# Side-chain replacements in an antibody against acylphosphatase

The target is an acylphosphatase from Bacillaceae: MKYVRIHVRGRVQGVGFRFFTQQLAMEHHVFGWVRNEDDGSVLIEATADDQDMKNFITQIKQGPSRFAKVQEADVTKLKGDPGFTSFGIKG

The starting binder is an antibody Fv: VH: EVQLVESGGGLVQPGGSLRLSCATSGYFTDSLLYHWMRQAPGKGLEWVAGILLLIGDTSYADSVKGRFTISVDKSKNTLYLQMNSLRAEDTAVYYCARTRFDGDEESYELQQVWGQGTLVTVSS VL: DIQMTQSPSSLSASVGDRVTITCRASQDIGFFLNWYQQKPGKAPKLLIYYRSGLDSGVPSRFSGSGSGTDYTLTISSLQPEDFATYYCQQFYDNRDTFGAGTKVEIK

Backbone model:
Amino acid sequence: MKYVRIHVRGRVQGVGFRFFTQQLAMEHHVFGWVRNEDDGSVLIEATADDQDMKNFITQIKQGPSRFAKVQEADVTKLKGDPGFTSFGIKG
Amino acid sequence: EVQLVESGGGLVQPGGSLRLSCATSGYFTDSLLYHWMRQAPGKGLEWVAGILLLIGDTSYADSVKGRFTISVDKSKNTLYLQMNSLRAEDTAVYYCARTRFDGDEESYELQQVWGQGTLVTVSS
Amino acid sequence: DIQMTQSPSSLSASVGDRVTITCRASQDIGFFLNWYQQKPGKAPKLLIYYRSGLDSGVPSRFSGSGSGTDYTLTISSLQPEDFATYYCQQFYDNRDTFGAGTKVEIK
Repeated sequence: MKYVRIHVRGRVQGVGFRFFTQQLAMEHHVFGWVRNEDDGSVLIEATADDQDMKNFITQIKQGPSRFAKVQEADVTKLKGDPGFTSFGIKG
Repeated sequence: EVQLVESGGGLVQPGGSLRLSCATSGYFTDSLLYHWMRQAPGKGLEWVAGILLLIGDTSYADSVKGRFTISVDKSKNTLYLQMNSLRAEDTAVYYCARTRFDGDEESYELQQVWGQGTLVTVSS
Repeated sequence: DIQMTQSPSSLSASVGDRVTITCRASQDIGFFLNWYQQKPGKAPKLLIYYRSGLDSGVPSRFSGSGSGTDYTLTISSLQPEDFATYYCQQFYDNRDTFGAGTKVEIK
């Protein structure tokens, strides 16, 4: 099990990013949440098995919405088990 | 329930202009993508134009780029398609559609609504 | 332009049959594929978005699958109300290309 934070910058708000990230997470058995940040970026916290996490991060970097243009995706490994059981959209 | 109603279709000569309207019953408050699609008589569907409401980004099919303009008047809850330099091949039923792709945890499904269509005929 | 080759162009099937409709994209389009249903005289209706997501209110007998260039819409047990034309649509680039459609007729 991997637990990560992904901080995504670029044209990533108002482009369906959060919605399609949730769809992508469901496809890859990823749990966690996605949120818009006040500075125009998007923040994700996610847990998944190693291969599912790798696939998810790859797709996030490519942009889960065709309207999104991801310029930067900073991935930070986190410790512990947050106990996520679904993938949610936060405000 | 959101409803979309197209209007402004009709008969127009080649080279003419026409403006289609799409009245909506919802507010422009969520991440929304509005579309125009068309279907020529007896033919398949063709996407024409789209606008991402929040950022105002527009896109167009190559067949209409430079001739058609998609726009929104938020105060009137109305989407428009301005069609200039019309050609016979623009003859079609034109549909507006709205896609909502934001929501909370309980409403995370994508929702798309279509209007009933308005006919545009371009002929001499 | 991305070309969408949809097959078959038409099919006839009985109520209860499993029906499979395919689309092939001219390049890898990933998850960026929708499926639409259109009944005679009606506006199209989105069925499947992002390759496999069911739109609100769509019966579970509809499913989408595939990846890369090859995509499938499946109706697991055809019902009388499924008589319609079905379209795939890519939305990978800024030109949302539709397939030519598949007309499903009930025997």

Residues are numbered sequentially along each chain, not by an antibody convention. All structures and binding outcomes here come from computation, not measurement.

In the starting model, the antibody covers a target helix bearing F19, F20, Q22, Q23, L24 and E27. It also meets the target's strand residue R11, a loop containing G14 and G16, and a loop running from P64 to F67. The site thus mixes hydrophobic surface with charged side chains. Each step alters the template, meaning the best design so far, in its complementarity-determining regions (CDRs).

## Step 1: Heavy-chain E109L

Put simply, E109L in CDR-H3 is predicted to make the antibody bind less tightly. The glutamate only grazes target F19. Leucine might seem a better neighbor for an aromatic ring, but the variant cannot be placed reliably, and the contacts do not explain the loss. The template stays.

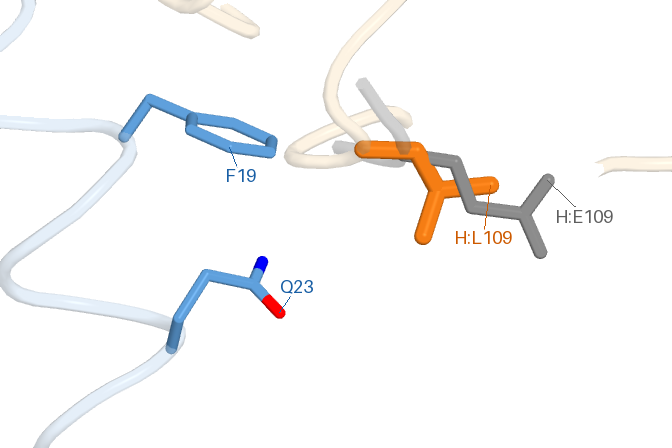
Heavy-chain E109L laid onto the template's pose, with the old side chain gray, the new one orange, and target F19 and Q23 blue. These views use one predicted model apiece and draw its polar contacts as dashes; the discussion ignores those that don't recur across predictions.

## Step 2: Light-chain Y50R

The predicted effect of Y50R in CDR-L2 is strongly unfavorable. The tyrosine lies against target F20, Q23, L24 and P64 and hydrogen-bonds to the P64 backbone. The arginine variant has no dependable pose. A flexible, charged side chain probably substitutes poorly for a ring on this largely nonpolar patch, and tyrosine is retained.

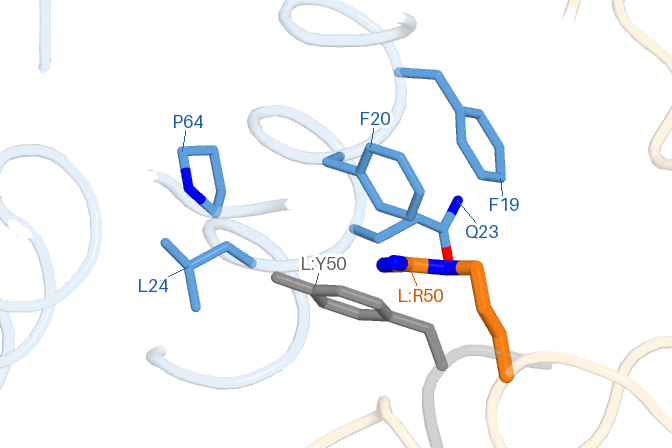
Light-chain Y50R with target F19, F20, Q23, L24 and P64.

## Step 3: Heavy-chain Y108D and light-chain F31N

Together, Y108D in CDR-H3 and F31N in CDR-L1 disfavor predicted binding. In the template, the tyrosine rests on target Q22, and the phenylalanine on target L24, E27 and Q59. Exchanging both rings for small polar groups plausibly sacrifices packing, although the new geometry is uncertain and neither replacement can be blamed alone. Both are dropped.

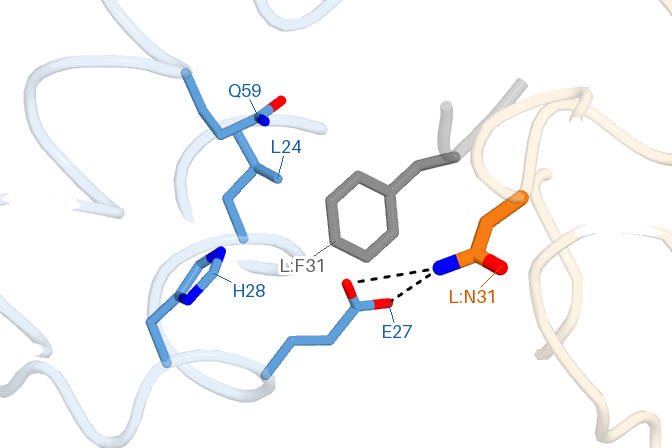
Light-chain F31N with target L24, E27, H28 and Q59.

## Step 4: Light-chain D96E

Set against the template, the D96E variant is about equal in predicted binding. The longer acid in CDR-L3 keeps the salt bridge to target R66 and also packs against it, while light-chain F32 and F91 lose their packing there. Either acid seems able to supply the charge. The template keeps aspartate.

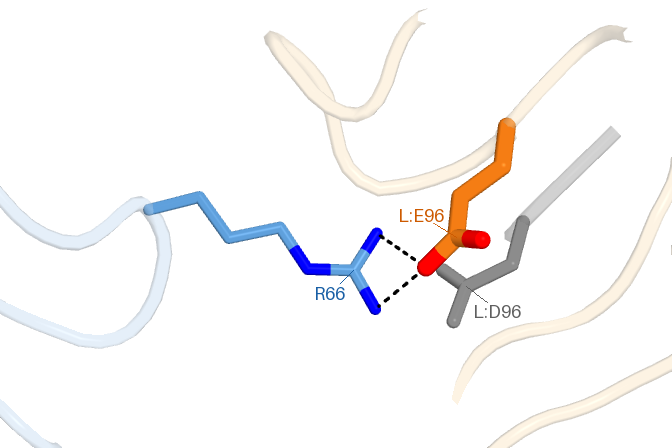
Light-chain D96E with target R66.

## Step 5: Heavy-chain E105W and L110Y

E105W and L110Y, both in CDR-H3, together loosen predicted binding. Heavy-chain E105 scarcely reaches target I89, whereas heavy-chain L110 sits against target F19 and F20. Both replacements add bulk, but without a trustworthy model of the complex, crowding is only a guess, and their effects cannot be separated. The pair is not adopted.

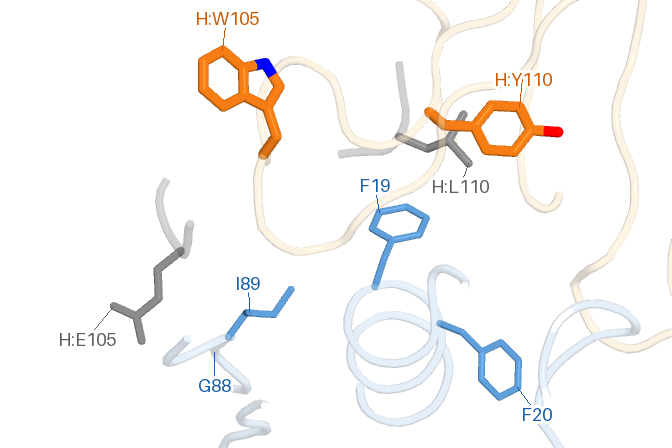
Heavy-chain L110Y and E105W with target F19, F20, G88 and I89.

## Step 6: Light-chain F91D

The net effect of F91D in CDR-L3 on computed binding is roughly nil. Packing against target R66 gives way to a salt bridge with it, and the pose shifts. Heavy-chain L33 now meets target R66, heavy-chain L54 moves from target G14 to R11, and the heavy-chain E105 backbone hydrogen-bonds to target R18.

Meanwhile, heavy-chain D57 loses its salt bridge to target R11, and heavy-chain L110 leaves target F19. Gains and losses appear to cancel, and the template is unchanged.

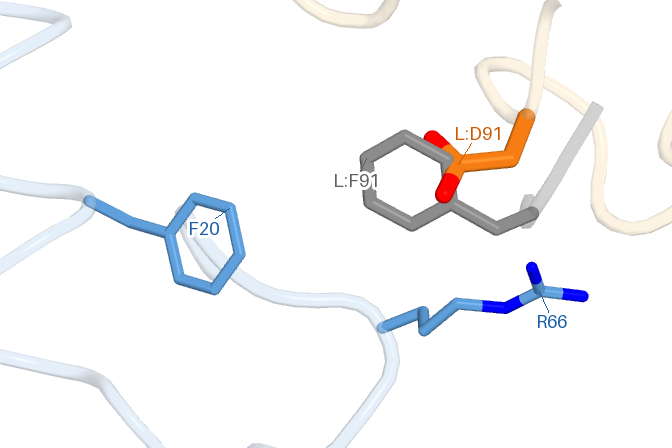
Light-chain F91D with target F20 and R66.

## Step 7: Heavy-chain F101Y and Y108A

Within CDR-H3, F101Y combined with Y108A disfavors modelled binding. The first adds a hydroxyl to a ring that lies on target G16, and the second removes the ring that meets target Q22. Either a buried polar group or lost packing could be costly, but no reliable pose emerges to distinguish them. Neither is kept.

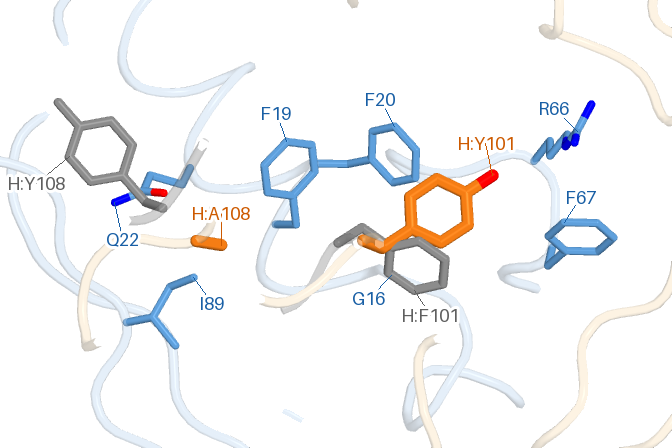
Heavy-chain F101Y and Y108A with target residues including G16, F19, F20 and Q22.

## Step 8: Heavy-chain D57N and light-chain D96R

Compared with the template, the variant carrying D57N in CDR-H2 and D96R in CDR-L3 is far inferior in predicted binding. The original aspartates form salt bridges with target R11 and R66, respectively. One charge is now neutralized and the other reversed. Lost charge pairing is a likely cause, though the variant's placement is unresolved. The template stands.

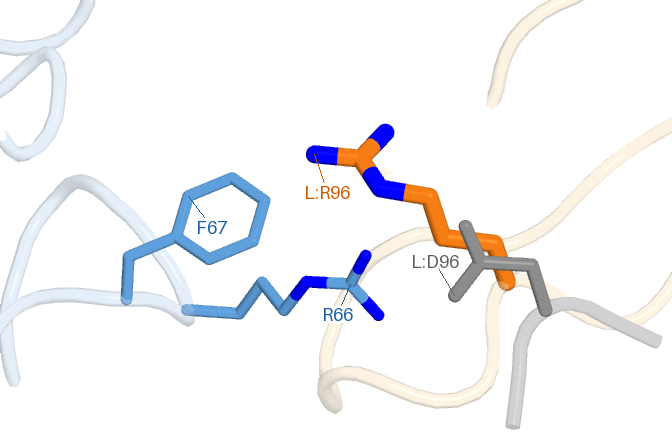
Light-chain D96R laid onto the template's pose, with target R66 and F67.

## Step 9: Light-chain D96R

D96R alone is predicted to make the antibody bind much less tightly, and it is discarded. No convincing pose is found, but replacing the acidic partner of target R66 with another arginine presumably turns attraction into repulsion. This reversal suffices for a large loss, so step 8 says little about heavy-chain D57N.

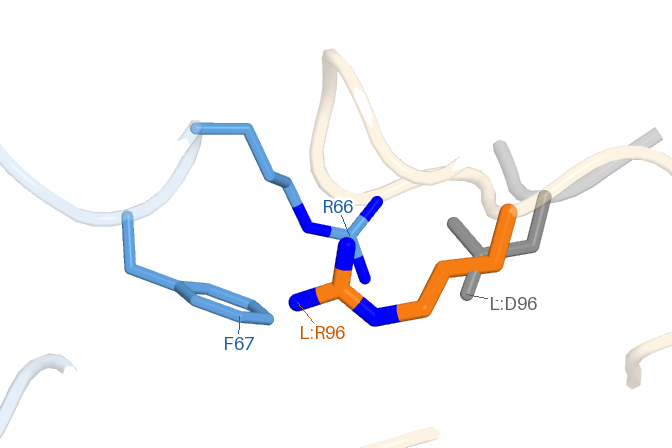
Light-chain D96R alone, overlaid on the template's pose beside target R66 and F67.

## Step 10: Light-chain D93S

The computed effect of D93S in CDR-L3 is essentially neutral. This position hydrogen-bonds to target R66 through its backbone, and serine preserves the bond, which probably explains the tolerance. Heavy-chain L52 gains contact with target V15 without evident benefit. Aspartate remains in the template.

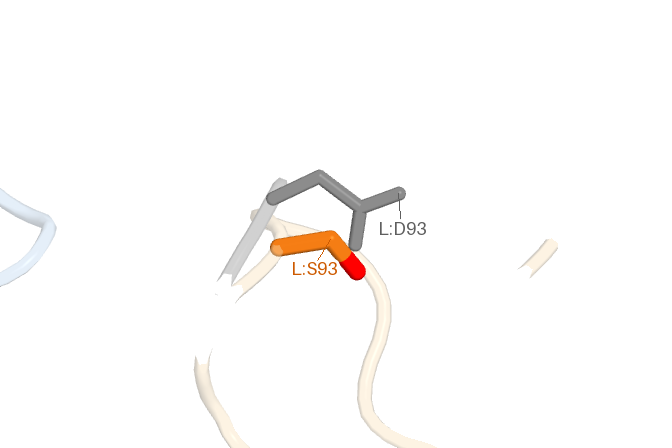
Light-chain D93S, with no target residue near enough to be drawn.

## Step 11: Heavy-chain L110W and light-chain F32D

L110W in CDR-H3, paired with F32D in CDR-L1, works against predicted binding. The leucine contacts target F19 and F20, while the phenylalanine lies along target P64, S65 and R66. Tryptophan may be too large, or aspartate may fail to replace the ring's packing. The variant's pose is too uncertain to decide, and both are set aside.

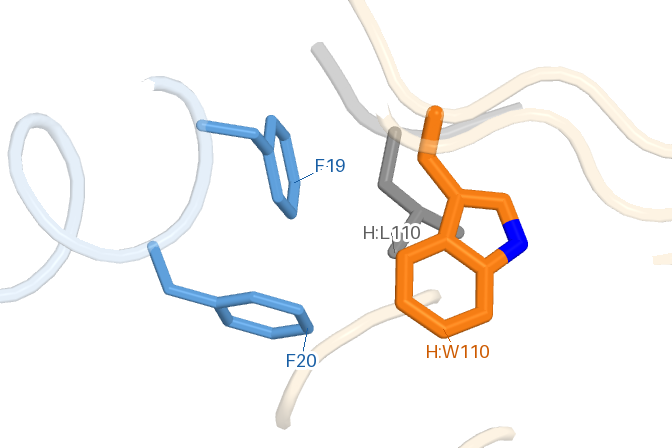
Heavy-chain L110W with target F19 and F20.

## Step 12: Heavy-chain L110I

Set against the template, the L110I variant is inferior in predicted binding. Isoleucine matches leucine in size and hydrophobic character but branches nearer the backbone. Although its contacts cannot be assigned, the result suggests that shape matters beside target F19 and F20, or in CDR-H3 itself. That reading also fits the losses involving tyrosine and tryptophan here. Leucine stays.

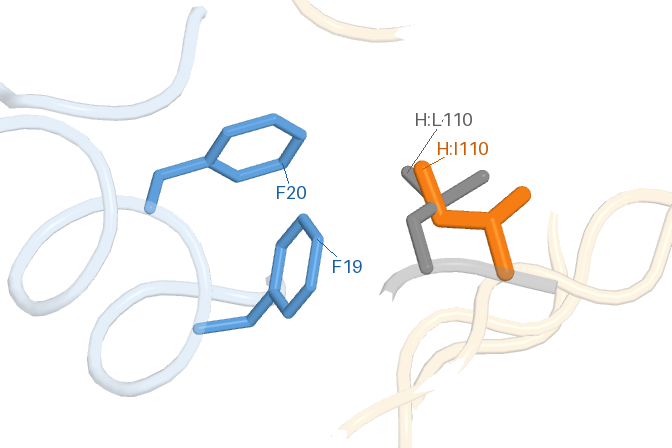
Heavy-chain L110I with target F19 and F20.

## Step 13: Heavy-chain L52A and E105W

L52A in CDR-H2 and E105W in CDR-H3 together tighten predicted binding, and the variant becomes the template. Alanine keeps leucine's contact with target F67. Where glutamate only brushed target I89, tryptophan packs against target W33, G88, I89 and K90, and its backbone hydrogen-bonds to that of I89.

The pose shifts. Heavy-chain W47 and S59 reach target R66 and F67, respectively, and heavy-chain E106 hydrogen-bonds to target S86. Light-chain F32 leaves target R66, while light-chain Y50 and S52 lose their hydrogen bonds to target P64 and E27.

The broad indole surface is an attractive explanation, but E105W also belongs to the unfavorable pair in step 5. Its partner there may have masked a benefit, or the smaller alanine here may permit the shift. Credit belongs to the pair.

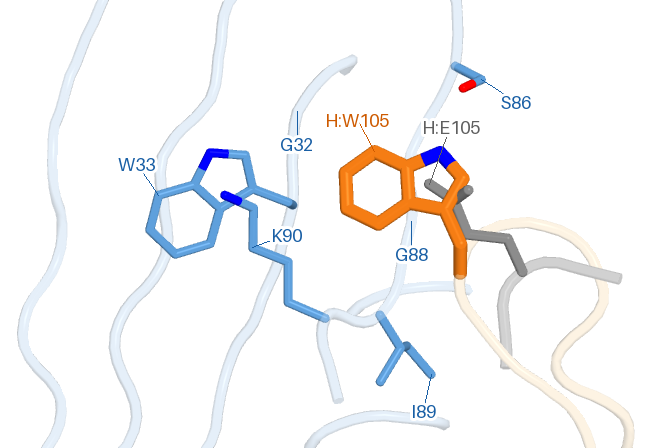
Heavy-chain E105W with target G32, W33, S86, G88, I89 and K90.

## Step 14: Heavy-chain Y108F and L110G

The joint effect of Y108F and L110G on predicted binding is strongly unfavorable. In the new template, both CDR-H3 residues touch target F19, and the tyrosine also meets target I89. Phenylalanine removes a hydroxyl, while glycine removes a whole side chain and loosens the backbone. Glycine seems the likelier cause, but neither replacement is isolated and no firm pose results. Both are rejected.

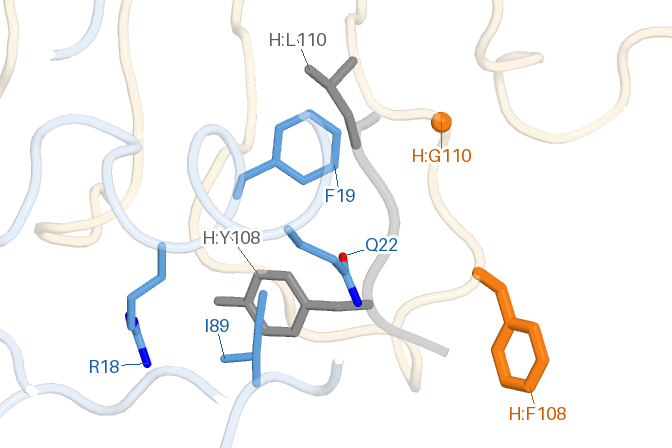
Heavy-chain Y108F and L110G laid onto the template's pose, with target R18, F19, Q22 and I89.

## Step 15: Heavy-chain I51M and light-chain F31W

I51M in CDR-H2 with F31W in CDR-L1 strongly disfavors computed binding. The isoleucine hardly contacts target F67, whereas the phenylalanine now lies against target F20, Q23, L24 and E27. A larger ring might crowd this helix, or methionine might disturb its own loop. With the variant's geometry in doubt, both remain possible. The template is retained.

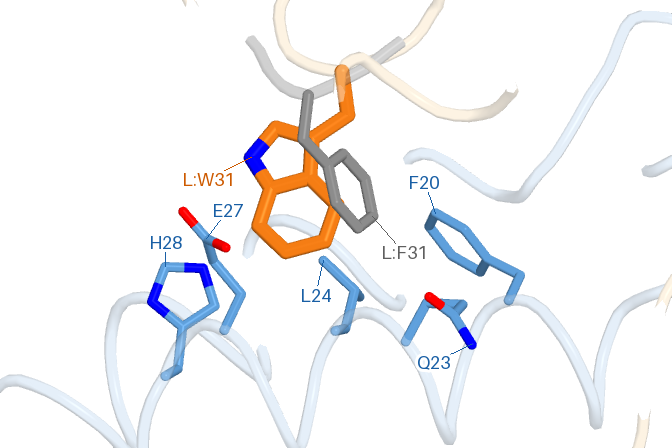
Light-chain F31W with target F20, Q23, L24, E27 and H28.

## Step 16: Heavy-chain D57V

Compared with the template, the D57V variant is superior in predicted binding and is carried forward. The CDR-H2 aspartate forms a salt bridge with target R11 and touches F67; valine packs against both. Heavy-chain I55 gains packing on target R11, as does light-chain N94 on target R66. Heavy-chain S59 leaves target F67, and the light-chain F91 backbone loses a hydrogen bond to target S65.

A salt bridge must repay the cost of stripping water from its charges. Beside an aromatic ring and arginine's hydrocarbon stem, a small nonpolar group may be the better bargain.

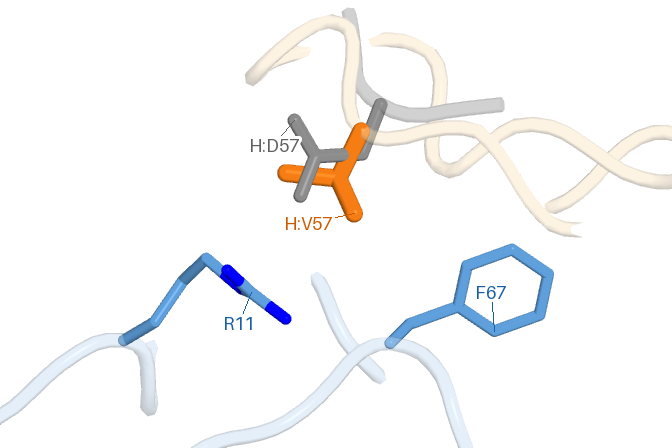
Heavy-chain D57V with target R11 and F67.

## Step 17: Heavy-chain S31D

S31D in CDR-H1 is expected to make the antibody bind more tightly, and it enters the template. Serine makes only glancing contact with target R18. Aspartate forms a salt bridge with it, hydrogen-bonds to the backbone of target G14, V15 and G16, and packs against both glycines. Nearby, heavy-chain D30 also pairs with target R18, and heavy-chain L33 reaches target V15.

Backbone NH groups in a glycine-rich loop, backed by an arginine, make a classic site for an anion, which probably explains why a carboxylate suits it.

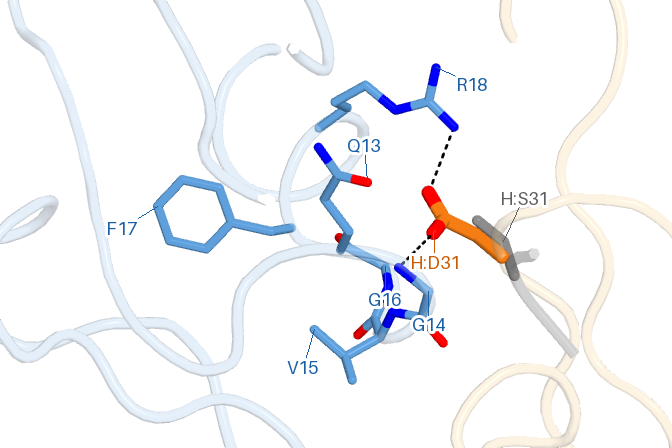
Heavy-chain S31D with target Q13, G14, V15, G16, F17 and R18.

## Step 18: Light-chain F31I and R95P

The predicted effect of F31I in CDR-L1 with R95P in CDR-L3 is unfavorable, and neither is kept. Isoleucine retains the ring's current partners, target Q23, L24 and E27. The arginine just skims target R66, and proline makes no consistent contact. Light-chain F32 loses its packing on target Q59, and light-chain N94 its hydrogen bond to the target R66 backbone. Proline may distort CDR-L3, though poorer packing by isoleucine could also contribute.

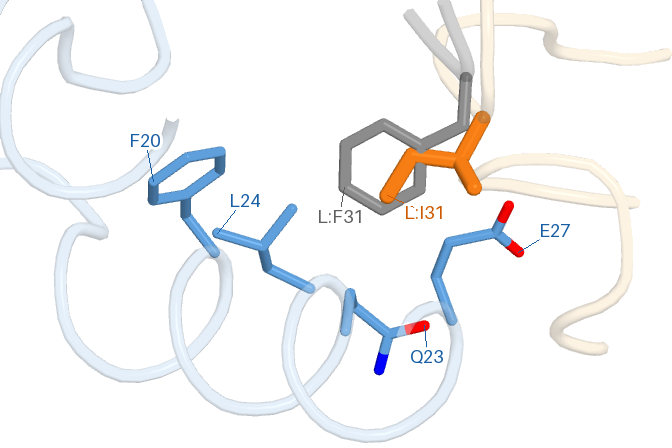
Light-chain F31I with target F20, Q23, L24 and E27.

## The resulting design

The best design carries heavy-chain S31D, L52A, D57V and E105W, with the light chain unchanged. Its predicted binding is far better than that of the starting antibody, and its interface is modelled with moderate confidence.

Its sequence is: VH: EVQLVESGGGLVQPGGSLRLSCATSGYFTDDLLYHWMRQAPGKGLEWVAGIALLIGVTSYADSVKGRFTISVDKSKNTLYLQMNSLRAEDTAVYYCARTRFDGDWESYELQQVWGQGTLVTVSS VL: DIQMTQSPSSLSASVGDRVTITCRASQDIGFFLNWYQQKPGKAPKLLIYYRSGLDSGVPSRFSGSGSGTDYTLTISSLQPEDFATYYCQQFYDNRDTFGAGTKVEIK

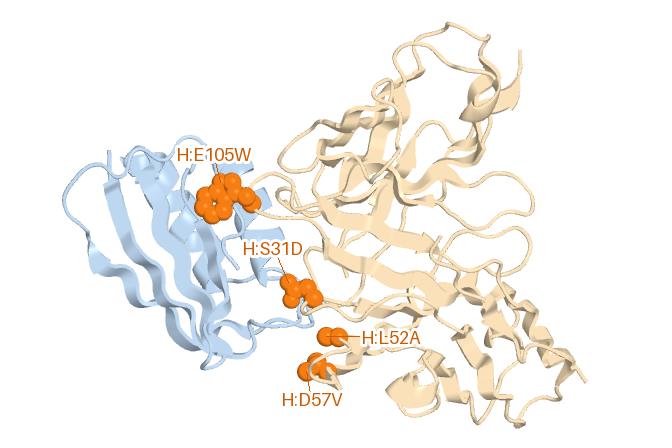
The whole final complex, with the target pale blue, the binder pale orange, and side chains that differ from the start as orange spheres.

## What this target wants from a binder

The predictions favor acids in particular places: aspartate at heavy-chain 31, facing the target's G14–G16 loop and R18, and aspartate or glutamate at light-chain 96, facing target R66. Beside target R11 and F67, however, they prefer valine at heavy-chain 57 to a salt bridge.

They also favor tryptophan at heavy-chain 105, against target W33 and G88–K90, in combination with alanine at heavy-chain 52. The modelled target helix is covered by heavy-chain F101, Y108 and L110 and light-chain F31, F32, Y49 and Y50, while light-chain R51 pairs with target E27. Among these, single replacements directly support heavy-chain L110 and light-chain Y50.

The changes to avoid, by prediction, are arginine at light-chain 50 or 96, leucine at heavy-chain 109, and even a conservative departure from leucine at heavy-chain 110. On the weaker evidence of paired replacements, the aromatic rings covering the helix are also best left in place.